# Substitutions in a helical minibinder against a Hyphomicrobiales toxin

Target, a toxin from Hyphomicrobiales (possibly a single domain of it): MANRYHKIGLSPLAEADLENIWRYTVENWSIAQAETYHAEIVEAFEGLASGLKIGRPADIRDGYFKYAVGSHVVYYLLRDAEIAIIRILHRRMDVGRHL

Starting minibinder, 63 residues: SPEEERRARYRRELREAAERFARKAERAARRGDGDETIARYRSKHRSALILLEIQERRARADQ

Backbone model:
Amino acid sequence: MANRYHKIGLSPLAEADLENIWRYTVENWSIAQAETYHAEIVEAFEGLASGLKIGRPADIRDGYFKYAVGSHVVYYLLRDAEIAIIRILHRRMDVGRHL
Amino acid sequence: SPEEERRARYRRELREAAERFARKAERAARRGDGDETIARYRSKHRSALILLEIQERRARADQ
């Protein structure tokens, strides 16, 4: 049985998305909730990188995949040795409106 | 700059989160809490460290 194994890469925009999610959660909820939620998001990255979690094709572009975590959707690409996290957008945000 | 201050604060908060999960895991182990509880804290600690490393790598690249 072959296991998929990828390193986790984040685009500059995905890093900013994470920082914005952290700040919003701290400001509107609590540091404890931000800590828990960030851990959940990173656990999703790990699962996607290991193949334990499998996203679905994202209709917005060929080759893009998506995976829902809490109130957000992780958009990513699969590359040879890397899972590239491109954006982390709130699930009510319509990505197509900005394309 | 305001942006550098925002990122520095974010990194500090992530570091504090990692330390808190590590302390929670250690205390849970000393108290003899269940294996699942200890594993949950250790998993959250690992996740915080992964994200902190990504942010610190970015900070080094910006210097």

The site was mostly helical. Binder helix 1 lay across target Glu19, Trp22, Arg23, Glu35 and His38. Binder helix 2 covered a nonpolar patch formed by target Leu10, Ala39 and Val42, bordered by the acidic Glu15, Glu43 and Glu46. All structures and outcomes here were predicted by a structural model and, though plausible, have not been checked by experiment.

## Candidate 1: A17R + I50Y

In the starting design, Ala17 on helix 1 rested against target Glu35, and Ile50 on helix 2 against target Val42 and Glu46. With both replaced, the model found binding far less likely. It could not place the binder reliably, so no contacts explained the result. Either larger side chain may have crowded the interface.

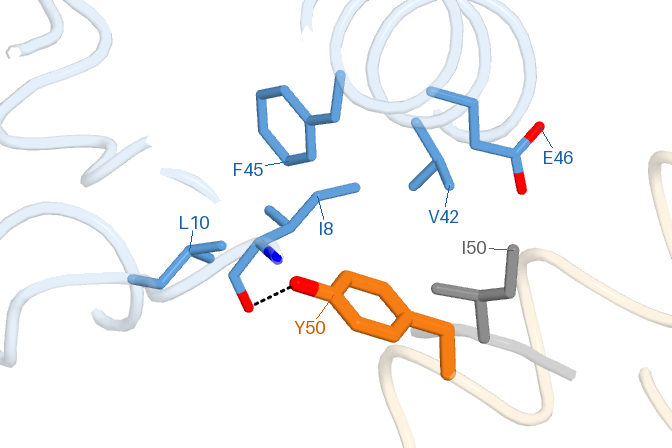
Close-up of I50Y, with the old side chain gray, the new one orange, and target Ile8, Leu10, Val42, Phe45 and Glu46 blue. These views use one predicted model apiece and draw its polar contacts as dashes; a bond that most other predictions lack is treated as absent in the text.

## Candidate 2: R6M + Y10R

Binder Arg6 formed a salt bridge with target Glu19 and hydrogen bonds to Asn20 and Arg23, while Tyr10 touched target Glu19, Trp22 and His38. By the model, this candidate was far less likely to bind than the start. No dependable arrangement emerged. Losing a salt bridge and an aromatic ring together may have unseated helix 1.

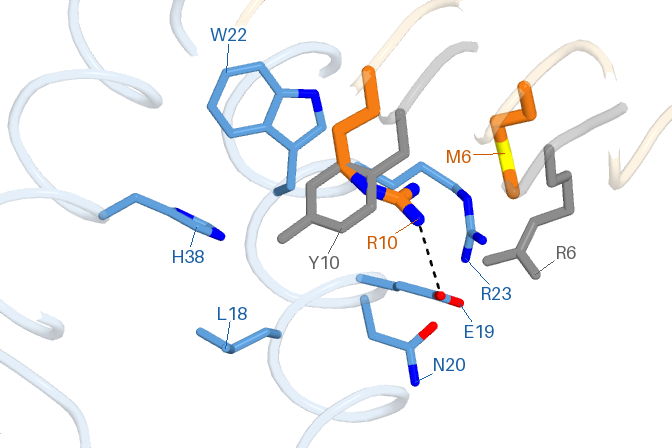
R6M and Y10R beside target Glu19, Asn20, Trp22, Arg23 and His38.

## Candidate 3: A17S

The only partner of binder Ala17 was target Glu35. Serine here made the design far more likely to bind in the model, and it became the current lead. Ser17 kept the packing and added a hydrogen bond to Glu35, probably satisfying the carboxylate with little added bulk. Elsewhere, binder Tyr10 reached target Leu18, and binder Ile54 reached target Ile8.

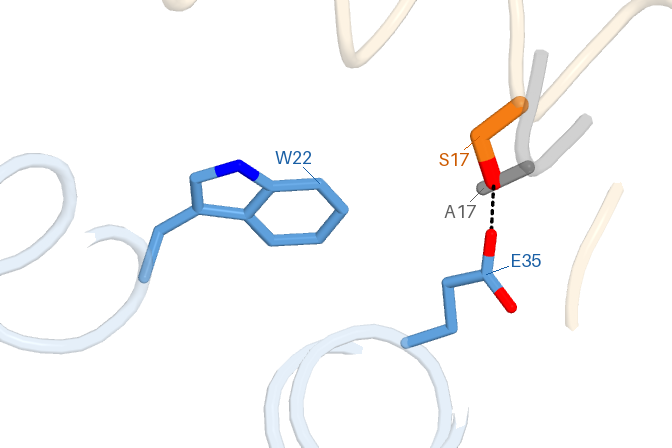
A17S with target Trp22 and Glu35.

## Candidate 4: R20P

Arg20, a turn further along helix 1, was salt-bridged to target Glu35. Predicted binding became far less likely than for the current lead. Pro20 had no lasting partner, and binder Arg6 lost its hydrogen bond to target Asn20. Besides removing the charge, proline probably disturbed the helix, since it lacks a backbone amide hydrogen.

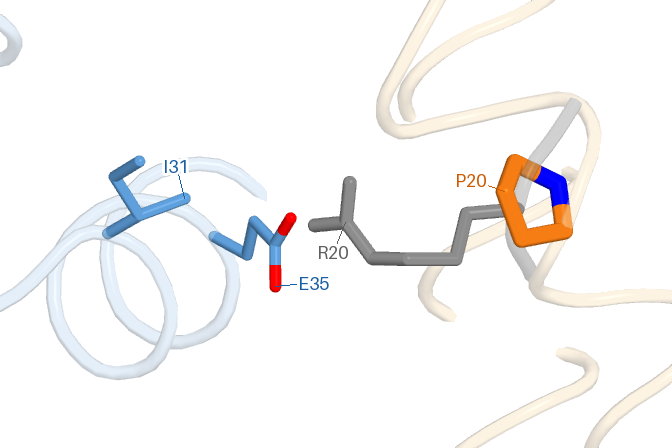
R20P near target Ile31 and Glu35.

## Candidate 5: S47L + Q55R

On helix 2, Ser47 sat against target Ala39 and Val42, and Gln55 against target Glu15. The model judged the pair less likely to bind. Arg55 gained a salt bridge to Glu15, but Leu47 spread onto target Glu43, which lost its hydrogen bond from binder Ser43. Leucine may have been too large for this spot.

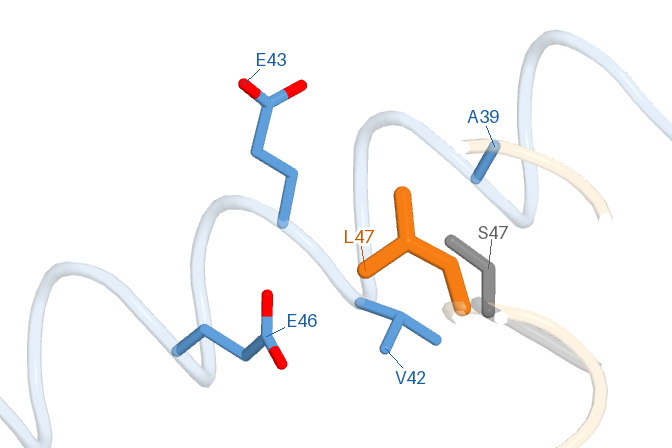
S47L facing target Ala39, Val42, Glu43 and Glu46.

## Candidate 6: R7L + F21R

Binder Arg7 only grazed target Glu15 and Glu19, and Phe21 leaned on target Glu35. The modelled likelihood of binding stayed about the same, and the current lead was kept. Leu7 settled against Glu15 and Glu19, and Arg21 formed a salt bridge with Glu35. Two losses may have offset these gains: binder Arg6 released target Asn20, and binder Ile50 left target Glu46.

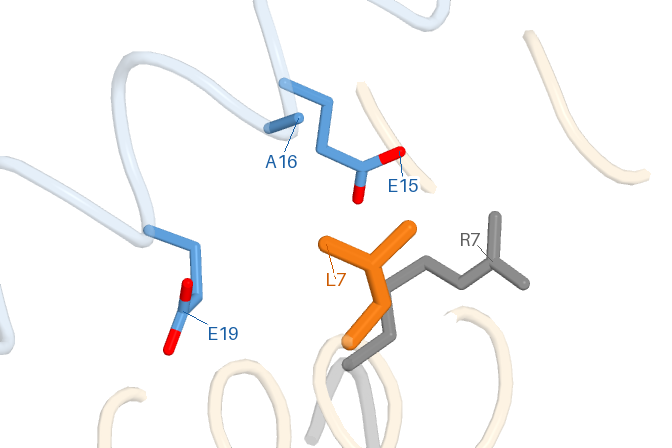
R7L alongside target Glu15, Ala16 and Glu19.

## Candidate 7: L14P + R57P

Leu14 on helix 1 contacted target Trp22, while Arg57 on helix 2 just brushed target Lys7 and Ile8. This design was far less likely to bind, according to the model, which gave no trustworthy complex. A proline in each helix plausibly damaged the fold itself.

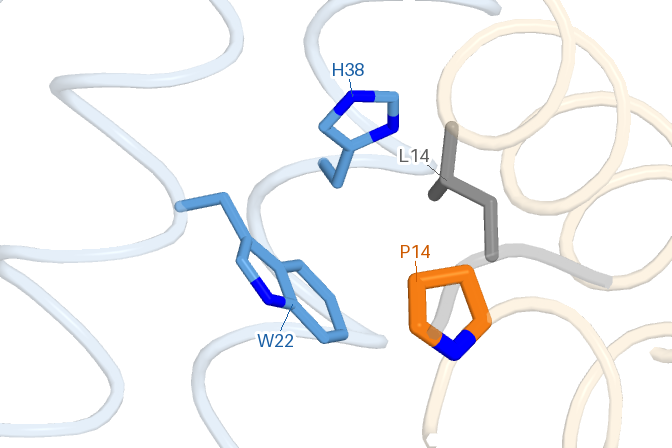
L14P with target Trp22 and His38.

## Candidate 8: R9F + F21R

Binder Arg9 lay close to the like-charged target Arg23, and Phe21 touched target Glu35. Binding was predicted to be less likely. Phe9 found no consistent contact, while Arg21 again paired with Glu35. The contacts did not explain the decline, since an apparent repulsion had gone and a salt bridge had formed.

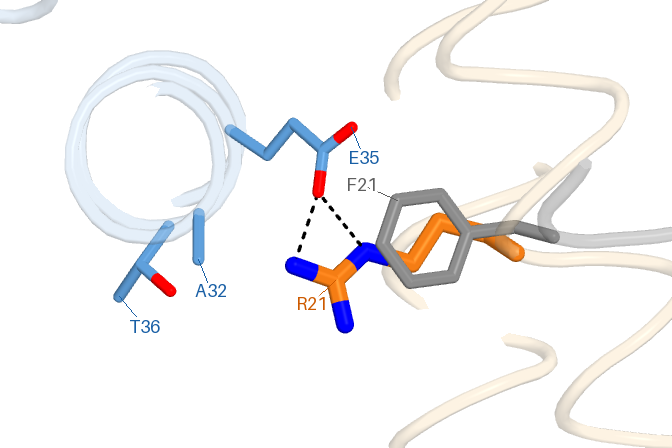
F21R near target Ala32, Glu35 and Thr36.

## Candidate 9: R7K + I54M

Binder Arg7 sat at the fringe of target Glu15 and Glu19, and Ile54 covered the target strand residues Ile8 and Leu10. The model rated binding about equally likely, so neither substitution was retained. Lys7 remained marginal and Met54 covered the same two residues, suggesting that both exchanges preserved the local chemistry.

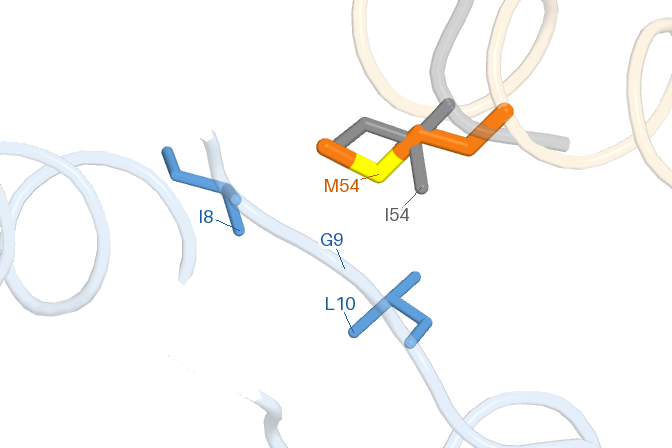
I54M over target Ile8, Gly9 and Leu10.

## Candidate 10: Y10N + S43R

Binder Tyr10 lay among target Leu18, Glu19 and Trp22 and hydrogen-bonded to His38, while Ser43 bonded to target Glu43. The candidate was about as likely to bind as the current lead, by the model, and did not replace it. Asn10 still touched Trp22 and bonded to target Arg23. Arg43 made a salt bridge with Glu43, and binder Arg7 took over Glu19 from Arg6. These polar contacts may have compensated for the missing ring.

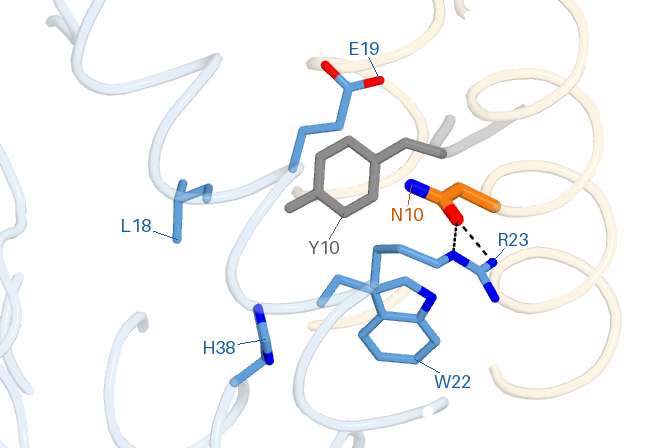
Y10N among target Leu18, Glu19, Trp22, Arg23 and His38.

## Candidate 11: S47Y + Q55H

Binder Ser47 faced target Ala39 and Val42, and Gln55 touched target Glu15. Together the substitutions made binding less likely in the model. His55 stayed on Glu15, whereas Tyr47 extended to target Glu43 and Glu46. As with leucine at 47, binder Ser43 lost its bond to Glu43, again suggesting crowding.

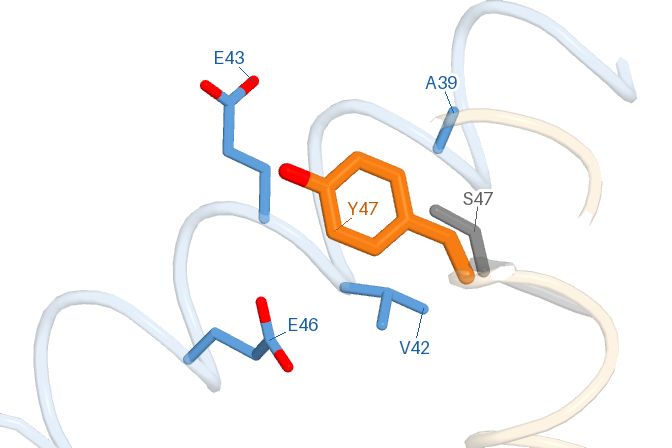
S47Y against target Ala39, Val42, Glu43 and Glu46.

## Candidate 12: I50F + I54L

On helix 2, Ile50 met target Val42 and Glu46, and Ile54 met target Ile8 and Leu10. The model found this pair more likely to bind, and both joined Ser17 in the current lead. Phe50 spanned Ile8, Leu10 and Val42 and no longer touched Glu46, while Leu54 kept only Leu10. The ring probably suited this nonpolar patch, though neither substitution was tested alone.

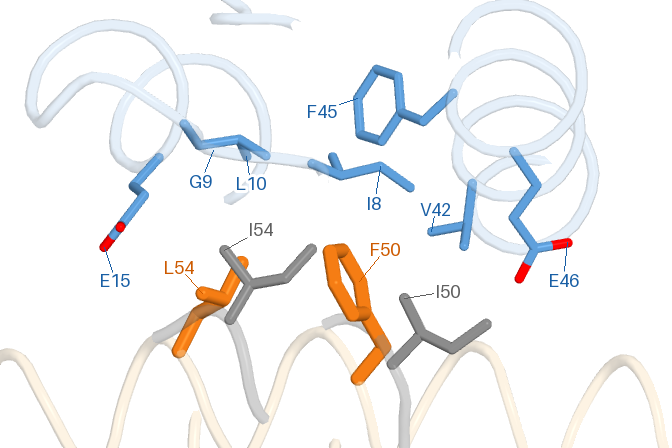
I50F and I54L with target Ile8, Leu10, Val42, Phe45 and Glu46.

## Candidate 13: Y10H

In the current lead, Tyr10 rested on target Glu19 and Trp22 and hydrogen-bonded to His38. Histidine left the design less likely to bind, by the model. His10 kept both packing partners but bonded to Trp22 instead of His38, and binder Glu13 lost a salt bridge to target Arg23. The shorter ring probably could not reach His38, and it lacked some of the compensating contacts seen with Y10N + S43R.

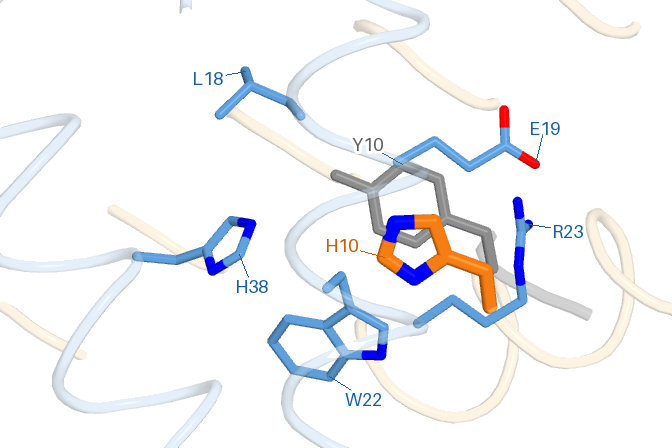
Y10H beside target Glu19, Trp22, Arg23 and His38.

## Candidate 14: E13H

Glu13 on helix 1 lay against target Trp22, hydrogen-bonded to it, and paired with target Arg23. Its replacement lowered the predicted likelihood of binding. His13 still touched Trp22 but made neither polar contact, and binder Leu14 slipped off the tryptophan. Position 13 seemed to need a well-placed acceptor for the indole NH.

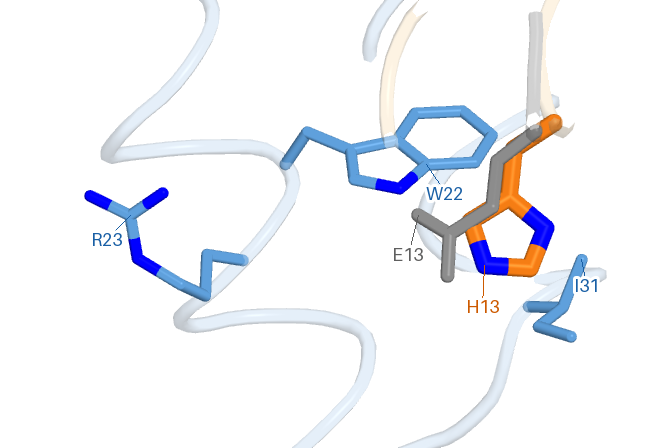
E13H near target Trp22, Arg23 and Ile31.

## Candidate 15: F21L + L54V

Binder Phe21 contacted target Glu35, and Leu54 contacted target Leu10. With two smaller side chains, the design was more likely to bind in the model and became the current lead. Leu21 stayed against Glu35, while Val54 shifted to target Glu15. Bulk at 54 may have been dispensable once Phe50 covered Leu10, but the contacts gave no clear explanation.

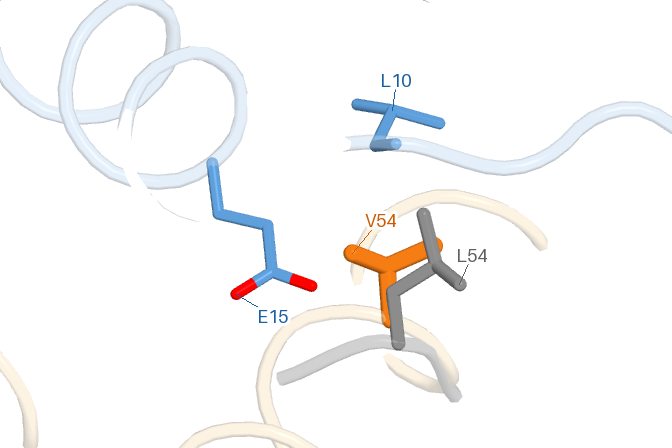
L54V with target Leu10 and Glu15.

## Candidate 16: K44G

Lys44 on helix 2 lay along target Thr36 and Ala39 and hydrogen-bonded to Thr36. Removing its side chain left the computed likelihood of binding essentially unchanged, and the current lead kept lysine. Gly44 scarcely reached Ala39, so the lysine's contacts apparently contributed little.

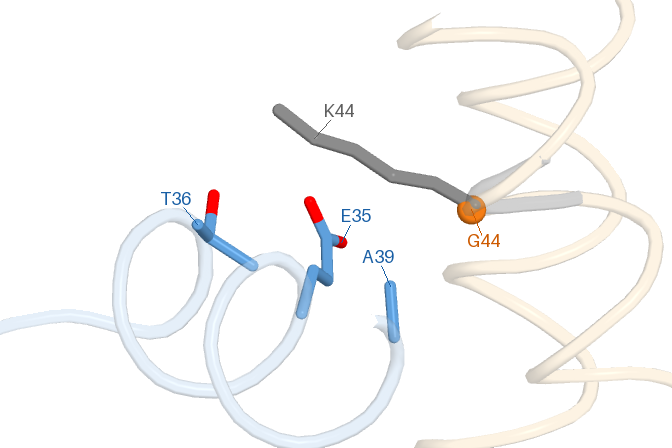
K44G opposite target Glu35, Thr36 and Ala39.

## Candidate 17: Y10H + S47N

Binder Tyr10 touched target Leu18, Glu19 and Trp22 and bonded to His38, while Ser47 sat on target Ala39 and Val42. By the model, binding was less likely. Asn47 added a hydrogen bond to the Ala39 backbone, but His10 lost Leu18 and His38. The bridge from binder Glu13 to target Arg23 broke again, so histidine, already unfavorable alone, may have accounted for the decline.

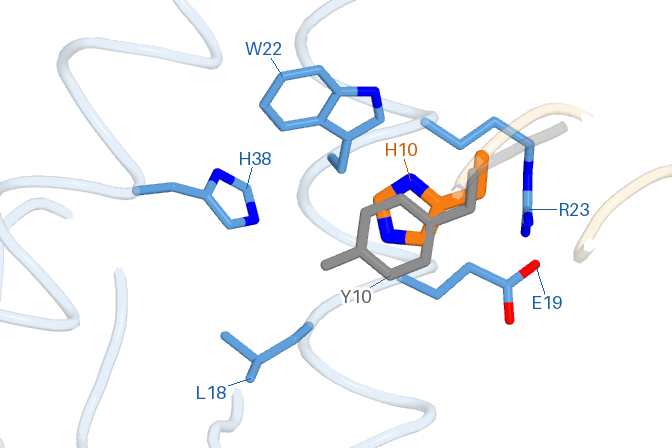
Y10H amid target Leu18, Glu19, Trp22 and His38.

## Candidate 18: E13Q + L21F

Binder Glu13 engaged target Trp22 and Arg23, and Leu21 touched target Glu35. The model saw little difference in how likely the design was to bind, and the current lead stood. Gln13 lost the salt bridge but, unlike histidine, kept the hydrogen bond to Trp22, while Phe21 remained on Glu35. That bond may have mattered more than the charge, although a new bridge from binder Arg7 to target Glu19 could have compensated.

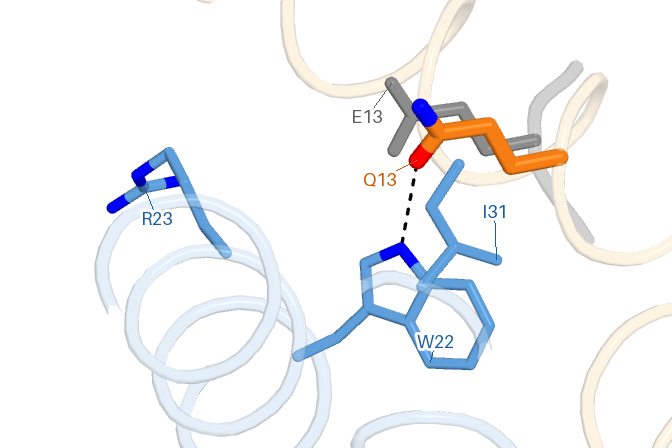
E13Q beside target Trp22, Arg23 and Ile31.

## The final design

Candidate 15 was the best overall: SPEEERRARYRRELRESAERLARKAERAARRGDGDETIARYRSKHRSALFLLEVQERRARADQ

It differed from the start by A17S + F21L + I50F + I54V. The model placed it confidently and rated it far more likely to bind than the starting design.

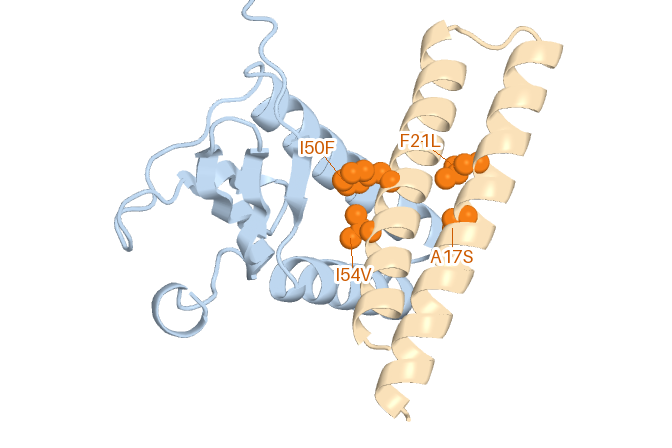
The whole final complex, with the target pale blue, the binder pale orange and the side chains that differ from the start as orange spheres.

## What this target wants from a binder

On helix 1, the predictions favored a small hydrogen-bond donor at 17 and arginine at 20, both addressing target Glu35. A17S was the only single substitution to bring a gain, and that gain was large. Around target Trp22, the preferred arrangement was leucine at 14, an acceptor such as glutamate or glutamine at 13, and tyrosine at 10 reaching target His38. Asparagine at 10 was tolerated alongside Arg43.

On helix 2, the predictions favored Phe50 across target Ile8, Leu10 and Val42, with a modest aliphatic residue at 54. Val54 arrived together with Leu21 on helix 1, so their effects were not separated. Serine at 47 left room for binder Ser43 to bond with target Glu43, while positions 7 and 44 appeared permissive.

The predictions argued against proline in the helices and histidine at 10 or 13. Bulky residues at 47 also fared poorly, as did A17R + I50Y and R6M + Y10R, though all of these were tested only in pairs. Adding salt bridges through arginine at 21, 43 or 55 never yielded a candidate that the model found more likely to bind.